Minibinder variants against Roseomonas dTDP-4-dehydrorhamnose 3,5-epimerase

The target was dTDP-4-dehydrorhamnose 3,5-epimerase from Roseomonas.

Target sequence: MIFQSTRIEGLWAIVIERHRDERGSFGRTFCEKEFTERGLNGRFVQSSTSVTRRAGTLRGMHYQRPPYEEVKLVRCVRGTIFDVVADVRRDSPSFGTWQGFRLGQDEDLSLYIPTGCAHGFLTLTDDVEVTYSMSTPFAPGFADGFRYDDPGFAIEWPTAPSLVAEKDLAWAPFPAGA

Starting minibinder: NKGNIPTEKELYELLRKFERESDSEENISIARAIIGIVIYNGSLEEMEEFAKEFIEQHGENKELVDFVLAILKLRQR

A model of the two together, with the target as the first chain:
């Protein structure tokens, strides 16, 4: 795997090295040794998949509050998404910034998202599947977030979403504690 | 803050050319990932910062450096 730095401290764009033959391809998507050699968390305790039927569907922006902060390893295994990471770590040199990525099979790319970052995505195609591996289980009561259109981050989505779940429209403005 | 943002078509044309000319599966995978990282960079300054950091990390890899510089050139038109 190849690890490319990003504008957000501790966020890595991971190149999936594919070896191709007449059957298709093979590529490693996680290696504990390669992660630990770089000081990254190599221990994922929960993995999940989401399936989203329609293009223009937005999920986010999500993170978990202390002490249940999570590292995420994220891949789009079917279809294409615009994936966004936003730095909500107040002591970070990249606090208040965001970066967007195109993820899908054609980009050979996954994201290592550090603790203290919010995550969300907009589907660019129908029939999207996104997989996650997390360092911390889902902790009910510690889930937190902000709206995709929060003026504090001012995330530039490639299109307006056509479907956003009610709970993702109900997030308080960020930063709410000023 | 938009500058000269290349179209998706122009970026994937550069990638397809790279894929035809490169003998390195590793470099092809990196080039495909670069597209995913930069296609939504909204400003010339963001692309310049990416190119600077990429060249600092991978400067010995001449064909990838040339690929990144070709993308930057599209932004500067």

Every structure and outcome described here was predicted, and none rests on a binding measurement.

The first variant carried S29L in the binder's second helix, where serine had only grazed target residues V15, I16, E17, R18, R20 and D108. Predicted binding was weaker than for the starting design, which remained the current lead. No reliable binding pose emerged, but leucine may have been too bulky for a spot so closely surrounded by the target.

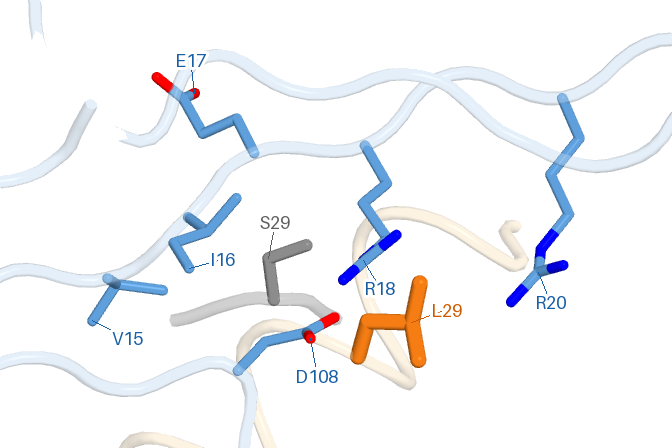
S29L is shown with the old side chain in gray, the new one in orange, and target V15, I16, E17, R18, R20 and D108 in blue. Dashes in these pictures mark polar contacts in a single prediction; the discussion ignores those that don't recur across predictions.

In the third helix, F50H replaced a phenylalanine that rested against target Q4. This made predicted binding much weaker, and the variant could not be placed on the target with confidence. The smaller, more polar histidine ring was perhaps a poor substitute for a broad nonpolar face.

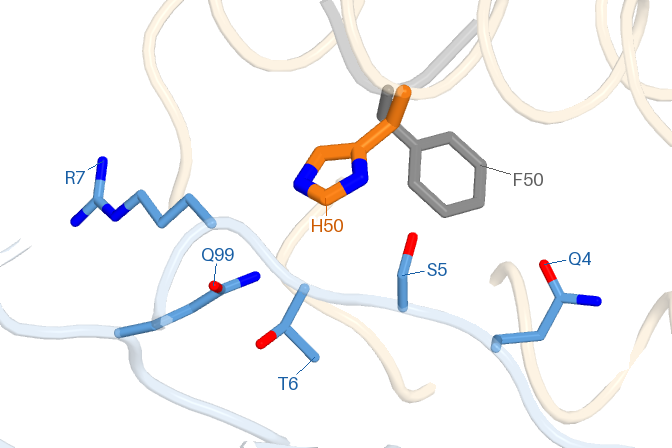
Binder replacement F50H appears with target Q4, S5, T6, R7 and Q99.

I39D put aspartate into the second helix, where isoleucine had lain against target R102. Much weaker predicted binding followed, with no dependable pose. Although aspartate can pair with arginine, this position probably needed nonpolar contact with R102 more than it needed an opposite charge.

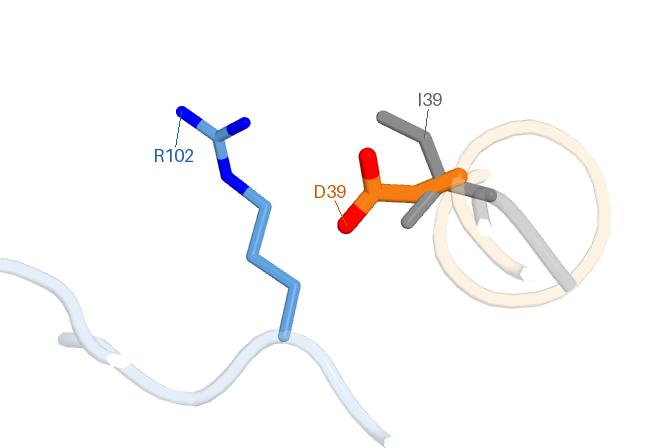
The I39D variant is laid onto the earlier design's pose beside target R102.

Binder E8, in the first helix, formed a salt bridge with the same target R102, and E8Y exchanged it for tyrosine. Predicted binding was far weaker. The pose was too uncertain to assign new contacts, but loss of the charge pair was a likely cause, since neutral tyrosine cannot form one.

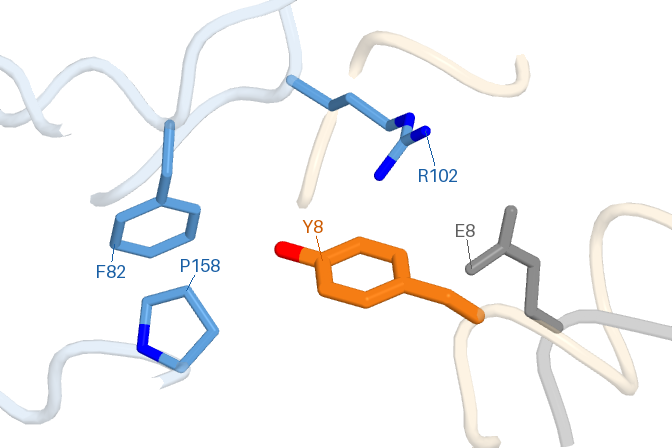
E8Y is drawn with target F82, R102 and P158.

E49H changed a third-helix glutamate that only brushed target R7. Predicted binding was stronger, and this variant became the current lead. The histidine made a hydrogen bond to target S5, which plausibly gave a little-used position a hold on the target strand. Elsewhere, binder I30 gained contact with target V15, binder E53 settled against target Q4, and binder Y12 switched its hydrogen bond from target E107 to R102. Binder E25 lost its bond to the backbone of target R20, and binder E26 lost contact with target I2.

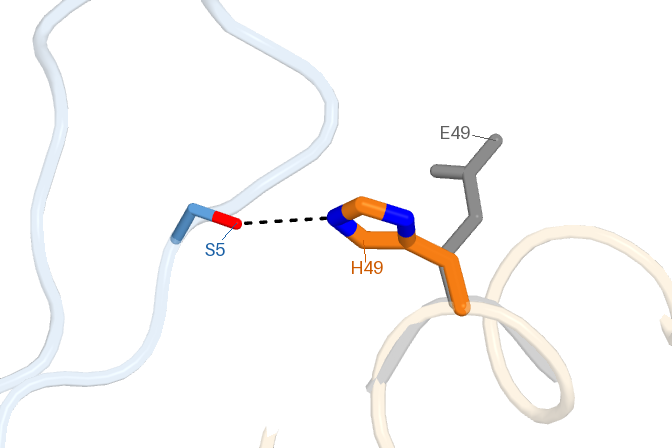
E49H is shown beside target S5, with the old binder laid onto the new pose.

With H49 carried forward, I30L altered a second-helix residue that sat against target I2 and V15. The result was much weaker predicted binding. Leucine touched the same target residues, but binder H49 lost its bond to target S5, and binder E53 lost contacts with target Q4 and S5. Gains elsewhere, including a salt bridge from binder R32 to target D108, did not compensate. The different branching of leucine may have shifted how the third helix met the target.

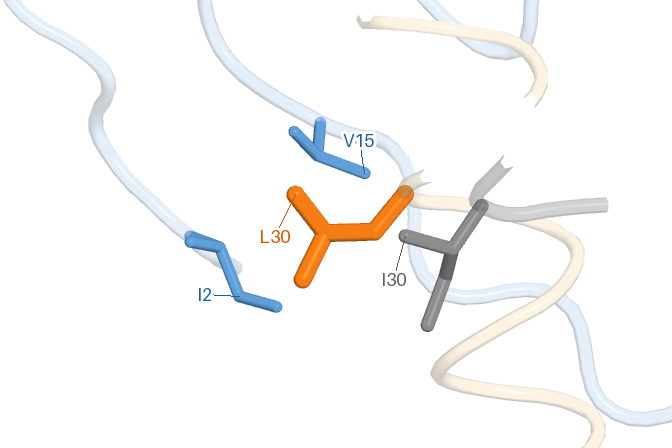
I30L appears alongside target I2 and V15.

G42P placed proline in the loop between the second and third helices, where glycine had no lasting target contact. The variant showed stronger predicted binding and took over as the current lead. Proline made only glancing contact with target R7, while binder Y12 regained its hydrogen bond to target E107. Because proline restricts the backbone, the benefit may have come from holding the loop in a shape suited to the target.

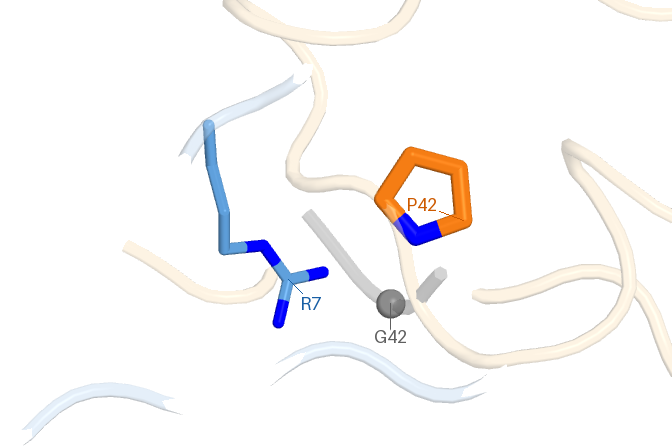
G42P is drawn next to target R7.

On the design containing P42 and H49, E46R reversed the charge of a third-helix glutamate that leaned on target R7 and formed a salt bridge with it. Predicted binding became far weaker, and no trustworthy pose was found. The likely reason was that an attractive pair had given way to repulsion between arginines.

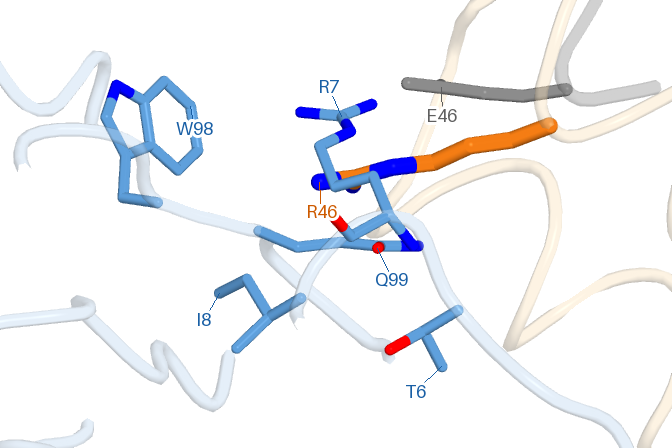
The E46R variant is laid onto the earlier design's pose with target T6, R7, I8, W98 and Q99.

D23K reversed a charge in the loop before the second helix, at a position with no persistent target contact. Binding was predicted to be weaker. Lysine found no steady partner either, and binder Y40 lost a hydrogen bond to target R102. The contacts at the replaced position did not explain the result.

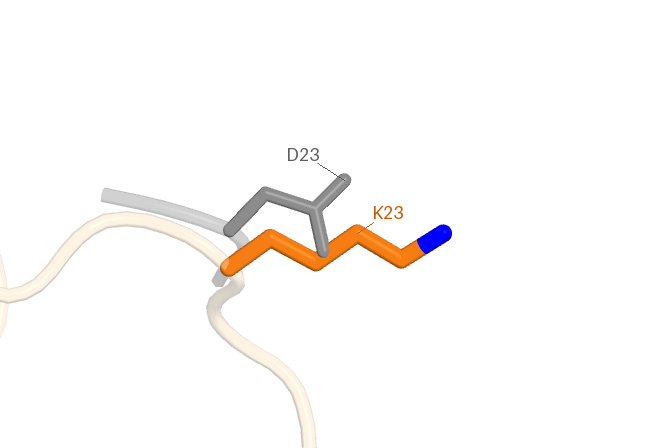
D23K is shown with no target residue close enough to be drawn.

Y40H replaced the binder's loop tyrosine, which lay across target F82, G100, F101 and R102 and hydrogen-bonded to R102. Compared with the current lead, predicted binding was weaker. Histidine touched target F82, W98 and G100 but no longer engaged F101 or R102, and binder Y12 lost its bond to target E107. Tyrosine's larger ring and hydroxyl group apparently suited a patch that combines aromatic surface with a polar partner.

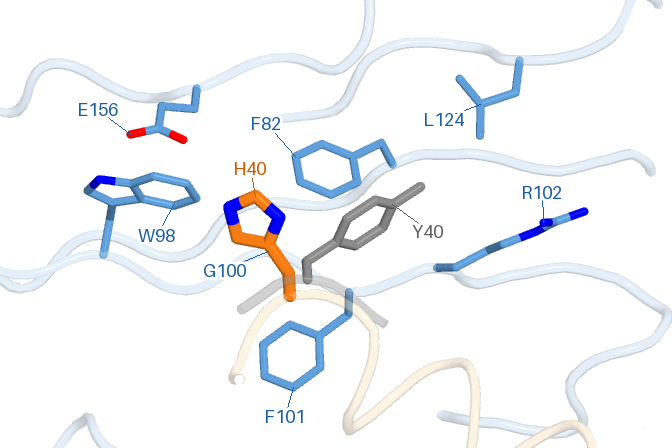
Y40H appears among target residues including F82, W98, G100, F101 and R102.

In the second helix, A33N substituted asparagine for an alanine nestled against target V15 and L109. Predicted binding was much weaker, and the binder's placement was uncertain. This close, hydrophobic contact probably offered little room for a larger side chain and little compensation for burying an amide.

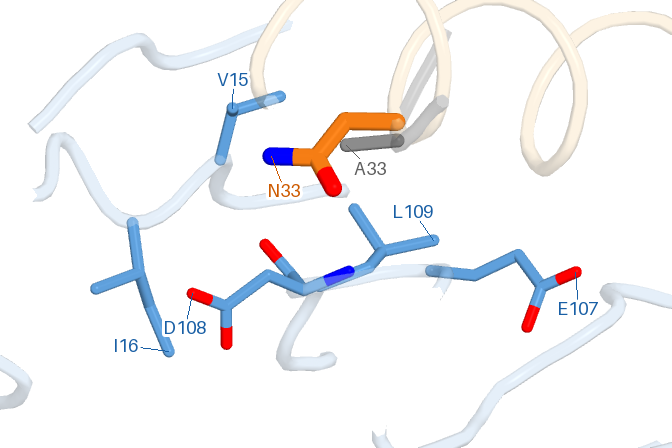
The A33N variant is laid onto the earlier design's pose near target V15, I16, E107, D108 and L109.

R32H changed the neighboring binder residue, an arginine in contact with target D106. The replacement left predicted binding far weaker. Histidine still touched D106, and binder S29 gained a hydrogen bond to target D108, so the contacts alone did not account for the drop. One possibility was that arginine's positive charge complemented the acidic target loop of D106, E107 and D108 in a way that mostly neutral histidine could not.

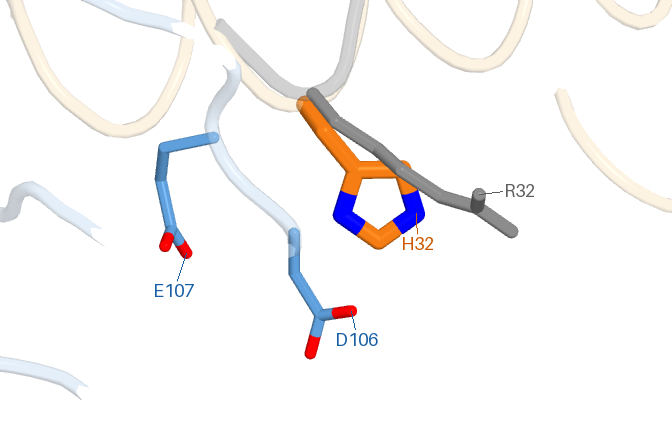
R32H is drawn with target D106 and E107.

H58V introduced valine into the third helix, where the current lead's histidine rested on target I2. Predicted binding was essentially unchanged, and the replacement was not kept. Valine preserved the I2 contact, suggesting that it did not require a ring. New hydrogen bonds from binder E26 to the backbone of target R20, and from binder E53 and F54 to target Q4, brought no evident benefit.

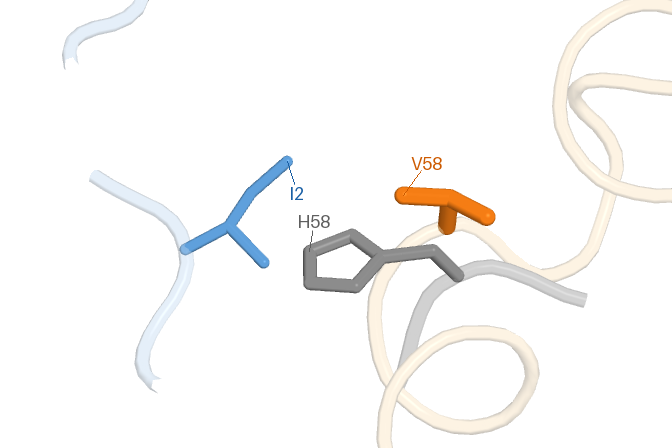
H58V is shown beside target I2.

F50H was then tried on the design carrying P42 and H49, in which the phenylalanine still lay against target Q4. Once again, predicted binding was much weaker. This time histidine was seen to hydrogen-bond to Q4, while binder F54 lost its packing against that residue and binder I30 lost contact with target V15. Binder S29 also traded its bond to target R20 for one to D108. Both results suggested that a polar ring could not replace the packing supplied by phenylalanine.

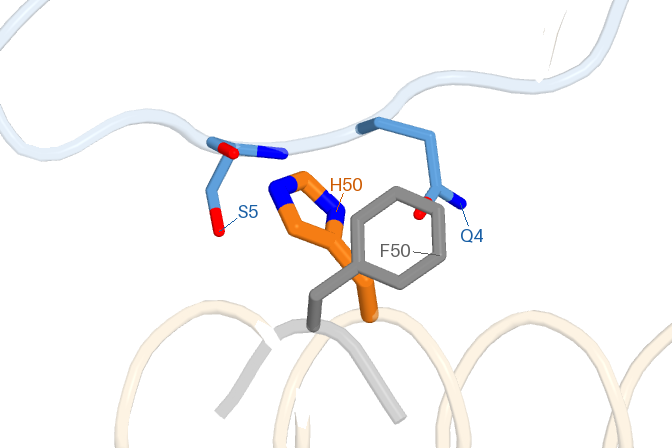
F50H appears with target Q4 and S5.

H58K put lysine in place of the binder histidine that touched target I2. Stronger predicted binding made this variant the current lead. Lysine kept the I2 contact and added a salt bridge to target E17. Target Q4 also gained a hydrogen bond with binder E53 and backbone hydrogen bonds with binder F50 and F54. Since the valine variant had shown similar E53 and F54 bonds without a gain, the salt bridge was the likeliest source of the difference.

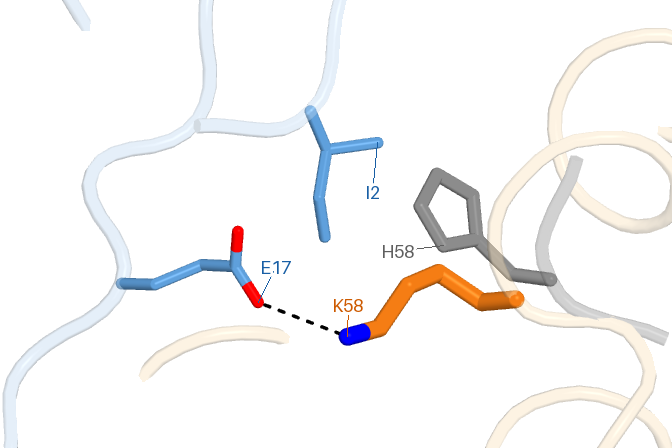
H58K is drawn with target I2 and E17.

With K58 retained, R75F replaced a fourth-helix arginine that had no regular contact with the target. Predicted binding stayed about the same, so the current lead stood. Phenylalanine likewise made no steady contact, consistent with a position outside the interface. The hydrogen bonds from binder Y12 to target E107 and from binder E26 to target H19 disappeared at no apparent cost.

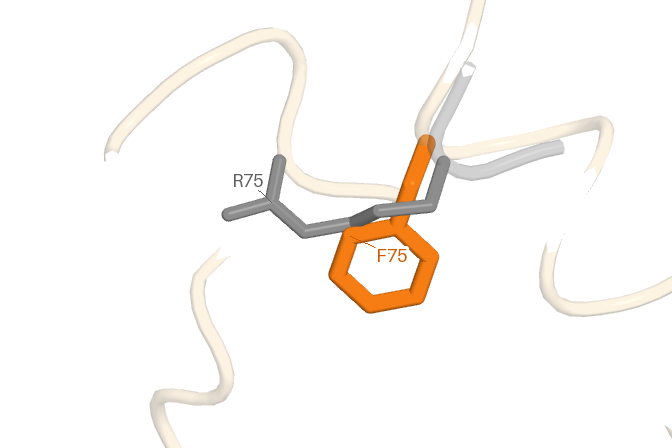
R75F is shown without target residues, as none lies near enough to draw.

I37R placed arginine in the second helix, where isoleucine fitted against target Q4, A13 and L109. Predicted binding came out weaker. Arginine touched target Q4 and F101 and hydrogen-bonded to the backbone of S5, but gave up A13 and L109. Hydrogen bonds from binder N41 to target R7, and from binder F50 and E53 to target Q4, were also lost. The long, charged side chain probably fitted the nonpolar patch less well and disturbed its neighbors.

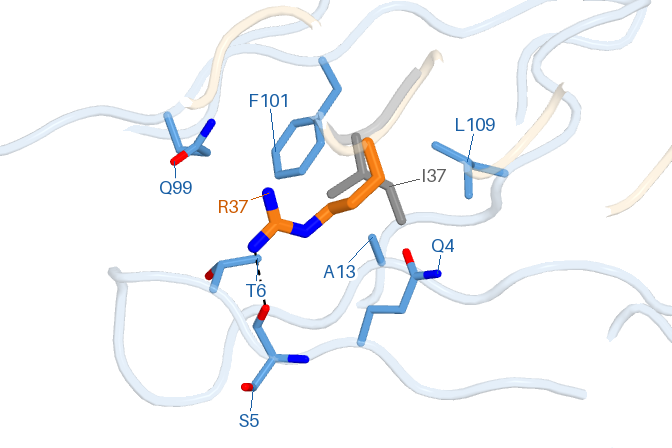
I37R appears among target Q4, S5, T6, A13, Q99, F101 and L109.

H49N exchanged the third-helix histidine that hydrogen-bonded to target S5 for asparagine. There was no appreciable change in predicted binding, and H49 was retained. Asparagine made a bond to S5 as well, although binder E53 and F54 no longer packed against target Q4. This supported the idea that the position needed a hydrogen-bonding partner for S5 more than it needed histidine itself.

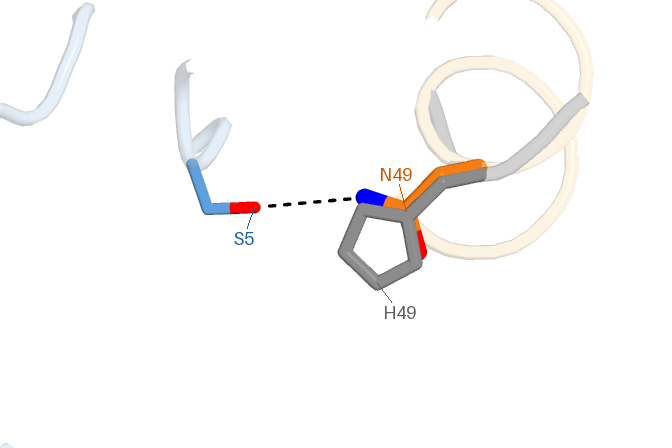
H49N is drawn next to target S5.

The best design overall combined G42P, E49H and H58K. Its predicted binding was much stronger than that of the starting design, and its interface was modelled with confidence.

Final minibinder: NKGNIPTEKELYELLRKFERESDSEENISIARAIIGIVIYNPSLEEMEHFAKEFIEQKGENKELVDFVLAILKLRQR

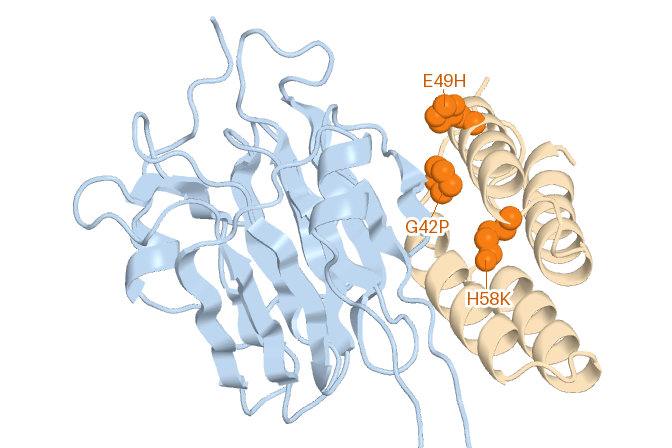
The whole final complex is shown with the target in pale blue, the binder in pale orange, and the side chains that differ from the start as orange spheres.

The predictions favored a binder with closely fitted nonpolar side chains on the target strands: I30 against target I2 and V15, a small A33 against target V15 and L109, and I37 against target Q4, A13 and L109. They also favored phenylalanine at binder position 50 over target Q4, tyrosine at 40 across target F82, F101 and R102, and isoleucine at 39 beside target R102. Around this core, they preferred complementary charges, with binder E8 at target R102, binder E46 at target R7, binder K58 at target E17, and binder R32 by the target's acidic loop. Histidine or asparagine at binder position 49 served as a partner for target S5, and proline was preferred to glycine at 42.

The changes to avoid, on these predictions, were added bulk at binder positions 29 and 33, altered branching at 30, polar or charged replacements at 37, 39 and 50, histidine at 40, and loss or reversal of the charges at 8, 23, 32 and 46. A new hydrogen bond was not enough when it came at the expense of nonpolar packing.